A serine at the start of a short target helix sits in the middle of this site, offering both its backbone and its hydroxyl as hydrogen-bond partners. It belongs to the protein with UniProt accession B3QQE0, and the binder is a nanobody, numbered sequentially along its chain, as is the target. Every structure and outcome here is computed, and none is measured.

Target sequence: MKINLDRTSSGFCIGVQGTIHVAEEKLNQSGELYCLGDVVHNEVEVKRLEALGMETIDIPAFEELRDAEVLIRAHGEPPSTYETARRNNLAITDTTCPVVAKLQKTAKMLHQLGYQVIIYGKKIHPEVIGINGQCNDEGVVIKHPDLSDEAEIAPLDLGRKTALISQTTMDVPGFYELKKNLEKLFAEHGHRNPGTKSGEWMAVRDIDITSEKTGGRAMPELVYKDTICRQVSSRNGKLRDFALANDCIVFAAGRKSSNGQVLYSICKDANPHSYFIEDVDEIQPEWFVGENGKPVESVGICGATSTPMWLLEKVANYIGKTFGDDSGNPDA

Starting nanobody, the first parent sequence: EVQLVESGGGVVQPGRSLRLSCAASGFTFDDYAMHWVRQAPGKGLEWIGNIYYSGSTFYNPSLKSLVTISRDDSTNTLYLQMNSLRAEDTAIYYCARVLEYGDAFDIWGKGTLVTVSS

Folding the sequences together gives this model.
Amino acid sequence: MKINLDRTSSGFCIGVQGTIHVAEEKLNQSGELYCLGDVVHNEVEVKRLEALGMETIDIPAFEELRDAEVLIRAHGEPPSTYETARRNNLAITDTTCPVVAKLQKTAKMLHQLGYQVIIYGKKIHPEVIGINGQCNDEGVVIKHPDLSDEAEIAPLDLGRKTALISQTTMDVPGFYELKKNLEKLFAEHGHRNPGTKSGEWMAVRDIDITSEKTGGRAMPELVYKDTICRQVSSRNGKLRDFALANDCIVFAAGRKSSNGQVLYSICKDANPHSYFIEDVDEIQPEWFVGENGKPVESVGICGATSTPMWLLEKVANYIGKTFGDDSGNPDA
Amino acid sequence: EVQLVESGGGVVQPGRSLRLSCAASGFTFDDYAMHWVRQAPGKGLEWIGNIYYSGSTFYNPSLKSLVTISRDDSTNTLYLQMNSLRAEDTAIYYCARVLEYGDAFDIWGKGTLVTVSS
Repeated sequence: MKINLDRTSSGFCIGVQGTIHVAEEKLNQSGELYCLGDVVHNEVEVKRLEALGMETIDIPAFEELRDAEVLIRAHGEPPSTYETARRNNLAITDTTCPVVAKLQKTAKMLHQLGYQVIIYGKKIHPEVIGINGQCNDEGVVIKHPDLSDEAEIAPLDLGRKTALISQTTMDVPGFYELKKNLEKLFAEHGHRNPGTKSGEWMAVRDIDITSEKTGGRAMPELVYKDTICRQVSSRNGKLRDFALANDCIVFAAGRKSSNGQVLYSICKDANPHSYFIEDVDEIQPEWFVGENGKPVESVGICGATSTPMWLLEKVANYIGKTFGDDSGNPDA
Repeated sequence: EVQLVESGGGVVQPGRSLRLSCAASGFTFDDYAMHWVRQAPGKGLEWIGNIYYSGSTFYNPSLKSLVTISRDDSTNTLYLQMNSLRAEDTAIYYCARVLEYGDAFDIWGKGTLVTVSS
């Protein structure tokens, strides 16, 4: 019986995994670390790190904190957070996800070039607060792609050169619906890129490839950049493929995890021999017996975006020791 | 007080359709992705699908041809349309909110029972 652990489509995204790794290193060195907000959307993992000496703090506590080390989590923070840290003599360990950091730089660059920046996203979300901070809080945040919320669109200057970007975790269909509706709205105001009958906005990436002399100077009036991260959304297809490649699947997640329930539904649809667990004590021996009464040839182990890799490894080790991994190193 | 109240359940014959409603109160409904989840007698939770505040929907692949989720943000109401009902669709149906800052279903309704029986 071969045991396959899904390290690519399960567990925290690479940014969150990196944040956890850095937090562990700091805690091993000093035994204490503050984290501005929950380091990860998993209470078990947060409590594990707190047992090592991490303390989760909120913005009010951060503003009063002095002479301490603070971890900036993967979502990133606006410039004002770093200014407060300097004033309060805080040592910042910045684990902003590279994707988020790149988006912050893109937002800053567009703002400096004079673009009105529109952010598809949730105004109160920490990622959007950080992105809009790069635009001196002048970004126009839109959550409703149909432009039905008049308060969201009221700040728009339809005559101004404009760039559309997105919070990394928004839905792709909504982003392109918003793009279409903005194209129509600006075109109805008489503002469109030259040479476009429909008033299409230009992708920033395409423009940058052909930049003439000094980047950005020849960019069109109306641009967009699809900044949605596909690392999480691409997991559906990869998880389905993983489920199809194994005789049975053990899926580990919290039952109240919304992402866990969504991903399990994909797994179960692809492989009817999929089983949901929260921990190893829920594993049943009959799951590893095929229809012919013989052991299954492969077991796939996977989980949600909130499932820590150490739990998946625990599940793999448990199954290997308990139900006999004949493909292990029998001579080691 | 944050509340979700499901309604529209009852006894229906196989092959019929049924529309469930979920009335939301005590929070800014259009800020949240909303979900439908069901639990058949003696079984675990089964995710049906969700709908984003953008109107985008995602469904359990095994159910997607049978269900449609919609929302009306002006009335703070979530809907589940179910078609071609089968005996195996007998369950308590819940609407649920995902925690604004996380991955957890933090608010559930009490559920509405759907019984598919001839």

## Design 1: D103H

In CDR3, binder D103 hydrogen-bonds to that serine, S258, and to target S257, N259 and S306. D103H is predicted to impair binding slightly and is dropped. Histidine keeps the main-chain bonds to S258 and reaches target H41, but the side-chain hydrogen bonds disappear. A compact carboxylate probably suits this cluster of donors better than a ring.

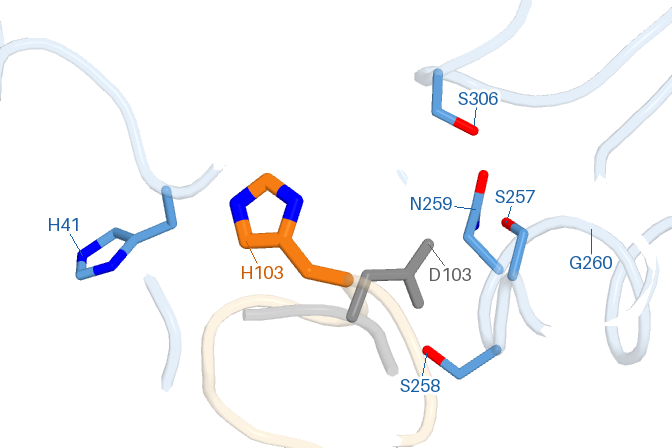
D103H near target H41, S257, S258, N259 and S306, with the old side chain gray, the new one orange and target residues blue. Dashes in these pictures mark polar contacts in a single prediction; the text follows the consensus of the predictions, so the two can differ.

## Design 2: Y53W/E100L/Y101E

Binder Y53 lies against target K122, K143 and M170, binder E100 pairs with K122 and touches target I124, and binder Y101 rests on target P126. Predicted affinity increases, and this design becomes the parent sequence.

W53 keeps the same neighbors, L100 lies along K122 and I124, and E101 adds target H41 to the P126 contact. The larger ring and the leucine may bury enough nonpolar surface, including lysine's hydrocarbon stem, to outweigh the lost salt bridge, although no edit is tested alone.

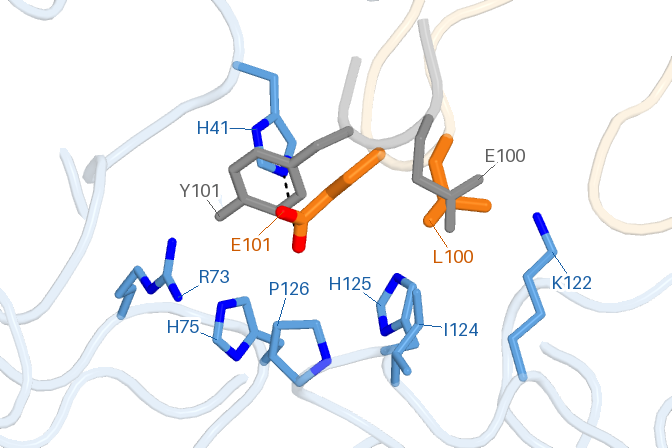
Y101E and E100L among target H41, R73, K122, I124 and P126.

## Design 3: D30Y/S56V/F105H

Binder D30 and S56 hydrogen-bond to target H144 and D171, respectively, while binder F105 covers target K256, S257, S258 and Q261. The design scores far below the parent sequence and is discarded. It cannot be placed reliably on the target, so its contacts offer no explanation. Disturbing three separate attachment points together may be too much.

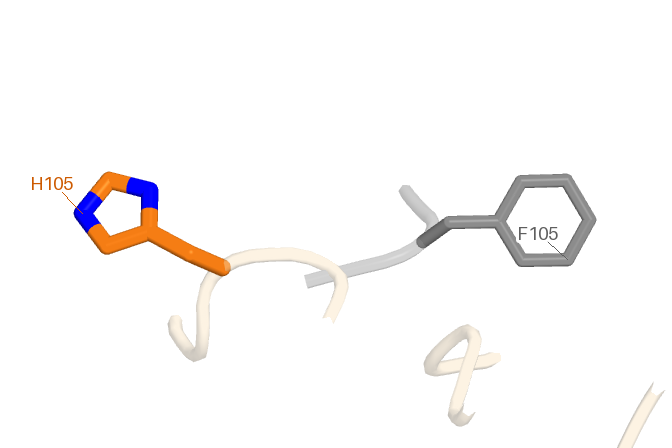
F105H, with the old binder laid onto the new pose and no target residue close enough to draw.

## Design 4: Y52R/L99H/A104E

Binder Y52 leans on target D171, binder L99 has no stable partner, and binder A104 grazes target K256 to S258. The edited nanobody is predicted to bind more tightly, and all three edits carry forward.

R52 adds a hydrogen bond to the backbone of target T169, while H99 and E104 make only glancing contacts, including with target H41. Binder F58 also settles against target V262 and I266. The gain could come from any of these changes.

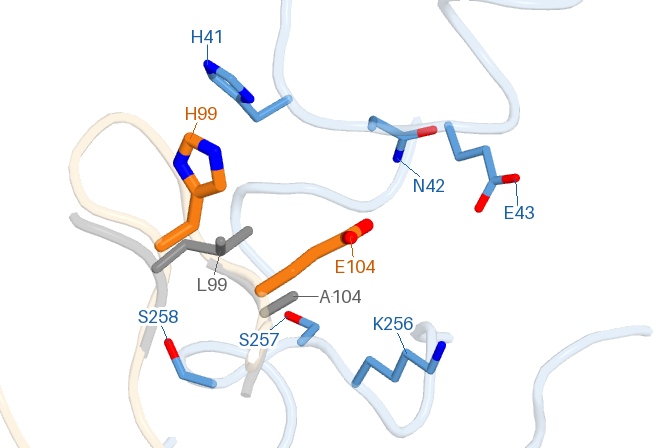
A104E and L99H beside target H41, N42, E43 and K256 to S258.

## Design 5: D30T/D103Q

Binder D30 now forms a salt bridge with target K143 alongside its bond to H144, and binder D103 engages target S257, S258 and S306. With both replaced, predicted affinity is far lower, so the parent sequence stands. The nanobody adopts a different pose, with T30 unpartnered and Q103 against target I129. One or both aspartates probably help fix its orientation.

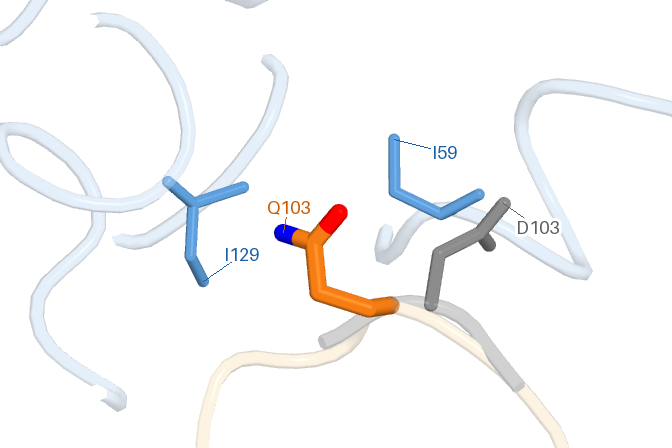
D103Q near target I59 and I129, with the old binder laid onto the new pose.

## Design 6: A33D/F105W/I107Y

Of the binder residues replaced, only F105 has steady contacts, spanning target K256 to S258 and Q261. Predicted affinity decreases, and the edits are set aside. W105 retains the backbone bond to K256 but loses S257, and binder R52 leaves target D171. The indole may be too bulky here, though the other edits could share the cost.

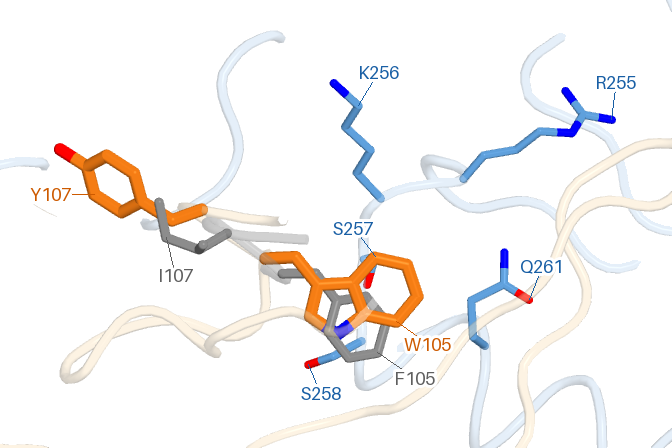
F105W and I107Y with target R255 to S258 and Q261.

## Design 7: A33D/S62K/I107Y

Framework S62 of the binder hydrogen-bonds to target D269, whereas binder A33 and I107 have no lasting partners. This combination scores slightly below the parent sequence and is not kept. Despite its complementary charge, K62 forms no salt bridge to replace the lost bond, perhaps because it is too long and flexible. Binder R52 again loses target D171, which may reflect the edits shared with design 6.

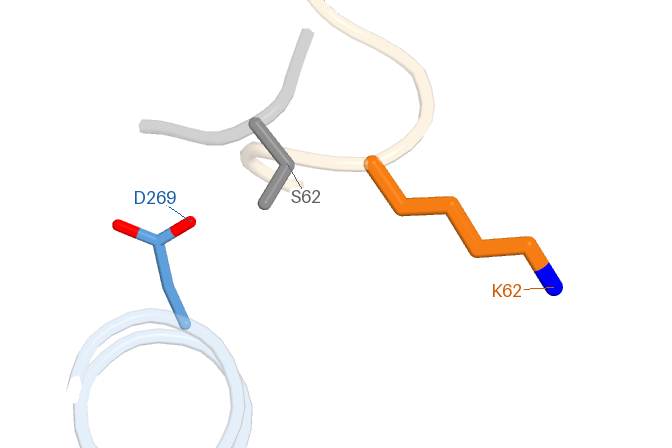
S62K beside target D269.

## Design 8: R52K/I107Y

Binder R52 touches target D171 and bonds to the backbone of target T169, while binder I107 remains unengaged. Predicted affinity is essentially unchanged, and the parent sequence stays. K52 keeps D171 but loses T169, and Y107 finds no partner. Arginine's hydrogen bond therefore seems to contribute little.

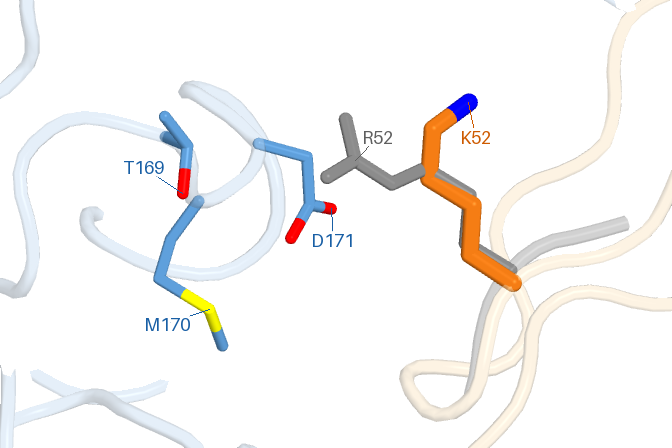
R52K with target T169, M170 and D171.

## Design 9: D30E/R52H/D103L

Binder D30 holds target K143 and H144, binder R52 meets target T169 and D171, and binder D103 sits among the target serines. These edits are predicted to impair binding severely and are rejected.

E30 still touches K143 but loses the salt bridge and the H144 bond, and H52 shifts to target M170. L103 preserves the main-chain bonds to target S258, yet its side chain cannot accept hydrogen bonds. As in design 5, lost polar contacts at binder positions 30 and 103 are the likely cause.

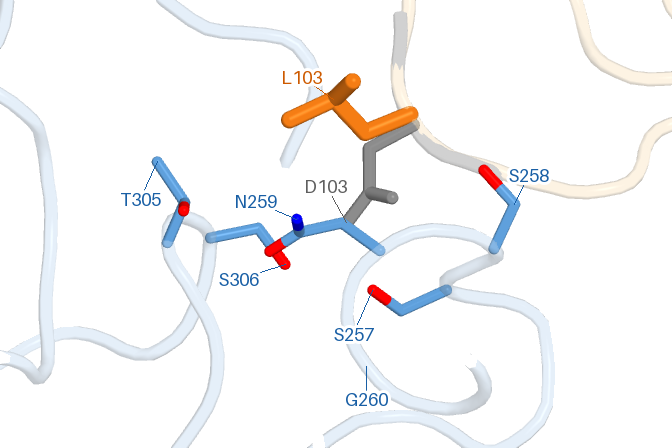
D103L among target S257 to G260, T305 and S306.

## Design 10: R52Y/E104D/I107Y

Binder R52 contacts target T169 and D171, binder E104 skims target H41 to E43 and K256 to S258, and binder I107 has no steady contact. Predicted affinity is slightly higher, making this the new parent sequence.

The restored Y52 rests on D171, the shorter D104 withdraws from target N42 and E43, and Y107 stays unengaged. Moving a carboxylate away from E43 may ease repulsion, but the contacts do not clearly explain the gain.

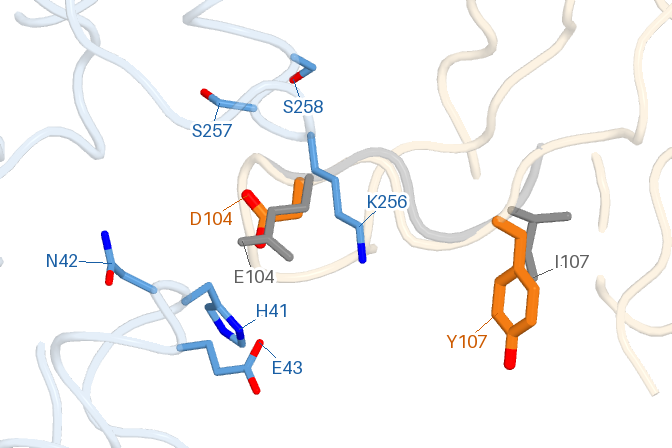
E104D and I107Y with target H41 to E43 and K256 to S258.

## Design 11: H99E/D104E

Binder H99 now lies against target H41, and binder D104 brushes H41 and target K256 to S258. The design scores level with the parent sequence, which is retained. E99 hydrogen-bonds to H41 and E104 leans on K256, while binder F105 loses target S257 and Q261. These gains and losses may cancel.

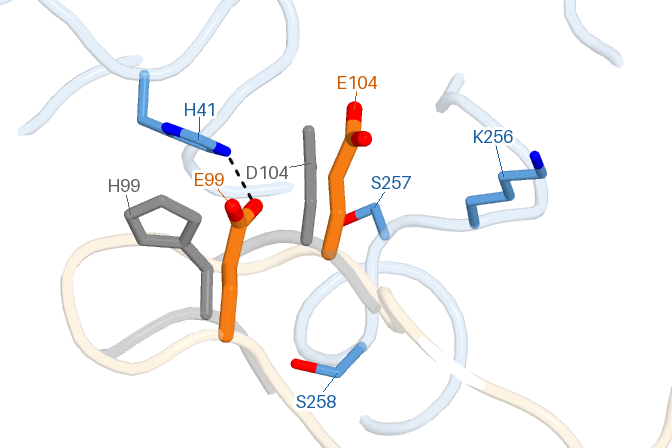
D104E and H99E near target H41 and K256 to S258.

## Design 12: F58Y/D104E

In this parent sequence, binder F58 has no steady partner and binder D104 makes only light contacts. Predicted affinity hardly moves, and neither edit is adopted. Y58 grazes target P173 and E104 rests against target H41, suggesting that both positions have room for conservative changes.

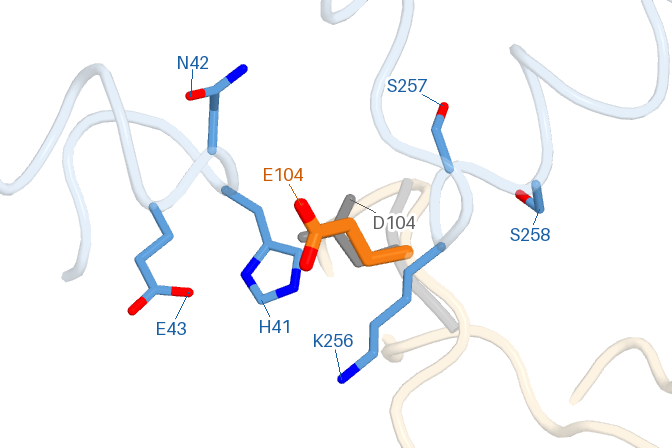
D104E with target H41 to E43 and K256 to S258.

## Design 13: T28R/L100I/D104E

Binder T28 just reaches target K143, binder L100 lies along target K122, I124 and H125, and binder D104 is loosely engaged. The nanobody is predicted to bind about as tightly as before, so the parent sequence continues.

I100 keeps K122, I124 and a backbone bond to H125, and E104 touches target K256. R28 places a positive charge near K143, but any penalty appears small or offset.

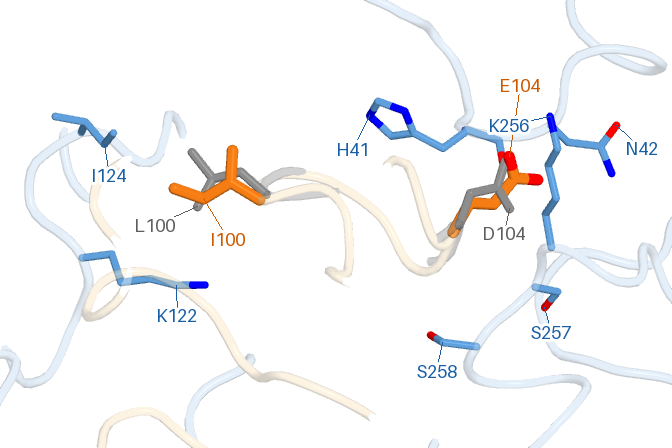
L100I and D104E near target H41, K122, I124 and K256.

## Design 14: H99D/L100I/D104E

Binder H99 contacts target H41, binder L100 meets target K122, I124 and H125, and binder D104 skims the surface around target K256. Predicted affinity decreases sharply, and the design is discarded.

D99 has no stable partner, although I100 and E104 remain in contact. The salt bridges from binder D30 to target K143 and from binder E101 to target R73 also vanish. Because design 13 tolerates the other two edits, H99D is the likeliest cause. Charge alone is a poor explanation, since glutamate is tolerated here. Aspartate may be too short to satisfy its carboxylate by reaching H41.

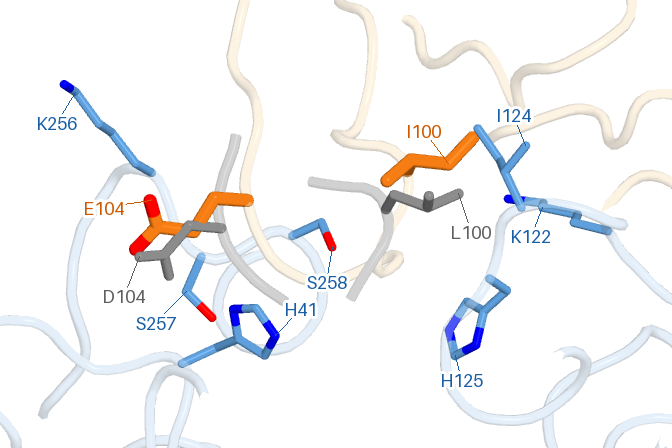
L100I and D104E among target H41, K122, I124, H125 and K256.

## Design 15: Y52R/D104E

Binder Y52 rests on target D171, and binder D104 lightly touches target H41 and K256 to S258. This design is predicted to bind more weakly and is not retained.

R52 touches D171 without bonding to target T169, binder S54 loses its bond to D171, and E104 again approaches target E43. Since D104E appears in several neutral designs, suspicion falls on arginine or on the pairing. The gain in design 4 may thus owe little to Y52R.

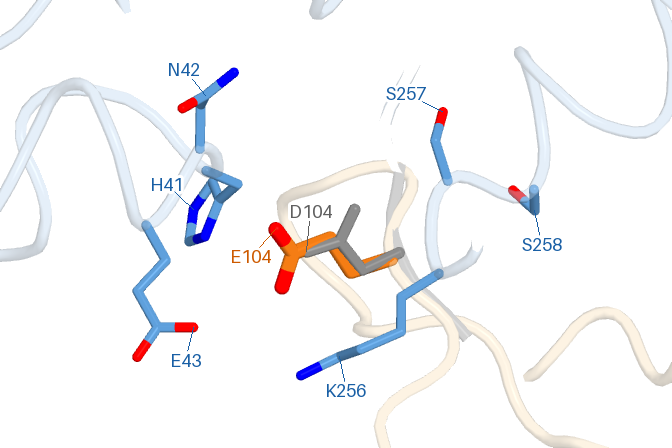
D104E beside target H41, N42, E43 and K256 to S258.

## What the predictions favor

Design 10 is the best overall and scores far above the start, carrying the net edits Y53W/L99H/E100L/Y101E/A104D/I107Y.

Final sequence: EVQLVESGGGVVQPGRSLRLSCAASGFTFDDYAMHWVRQAPGKGLEWIGNIYWSGSTFYNPSLKSLVTISRDDSTNTLYLQMNSLRAEDTAIYYCARVHLEGDDFDYWGKGTLVTVSS

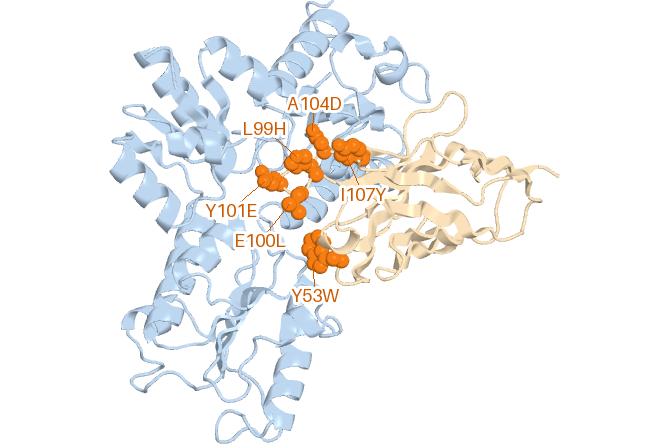
The final complex, with the target pale blue, the binder pale orange and side chains that differ from the start as orange spheres.

The predictions favor aspartate at binder position 103, among the donors around target S258, and at position 30, against target K143 and H144. Every replacement of either accompanies lower predicted affinity, though only position 103 is tested alone. Binder F105 covers the neighboring surface from target K256 to Q261, and neither histidine nor tryptophan is favored in the combinations tried.

Around target K122, the preferred set is a large aromatic at binder position 53, a branched aliphatic at 100, and a glutamate at 101 that reaches target R73. Small hydroxyls appear to suit the target's carboxylates: binder S54 and S56 bond to D171, beside binder Y52, and binder S62 bonds to D269. Binder position 99 accepts histidine or glutamate facing target H41, while positions 58 and 104 seem to tolerate conservative edits.

The predictions argue against aspartate at binder position 99, against exchanging the aspartates at 30 and 103 for longer or uncharged side chains, and against disturbing several established contacts at once.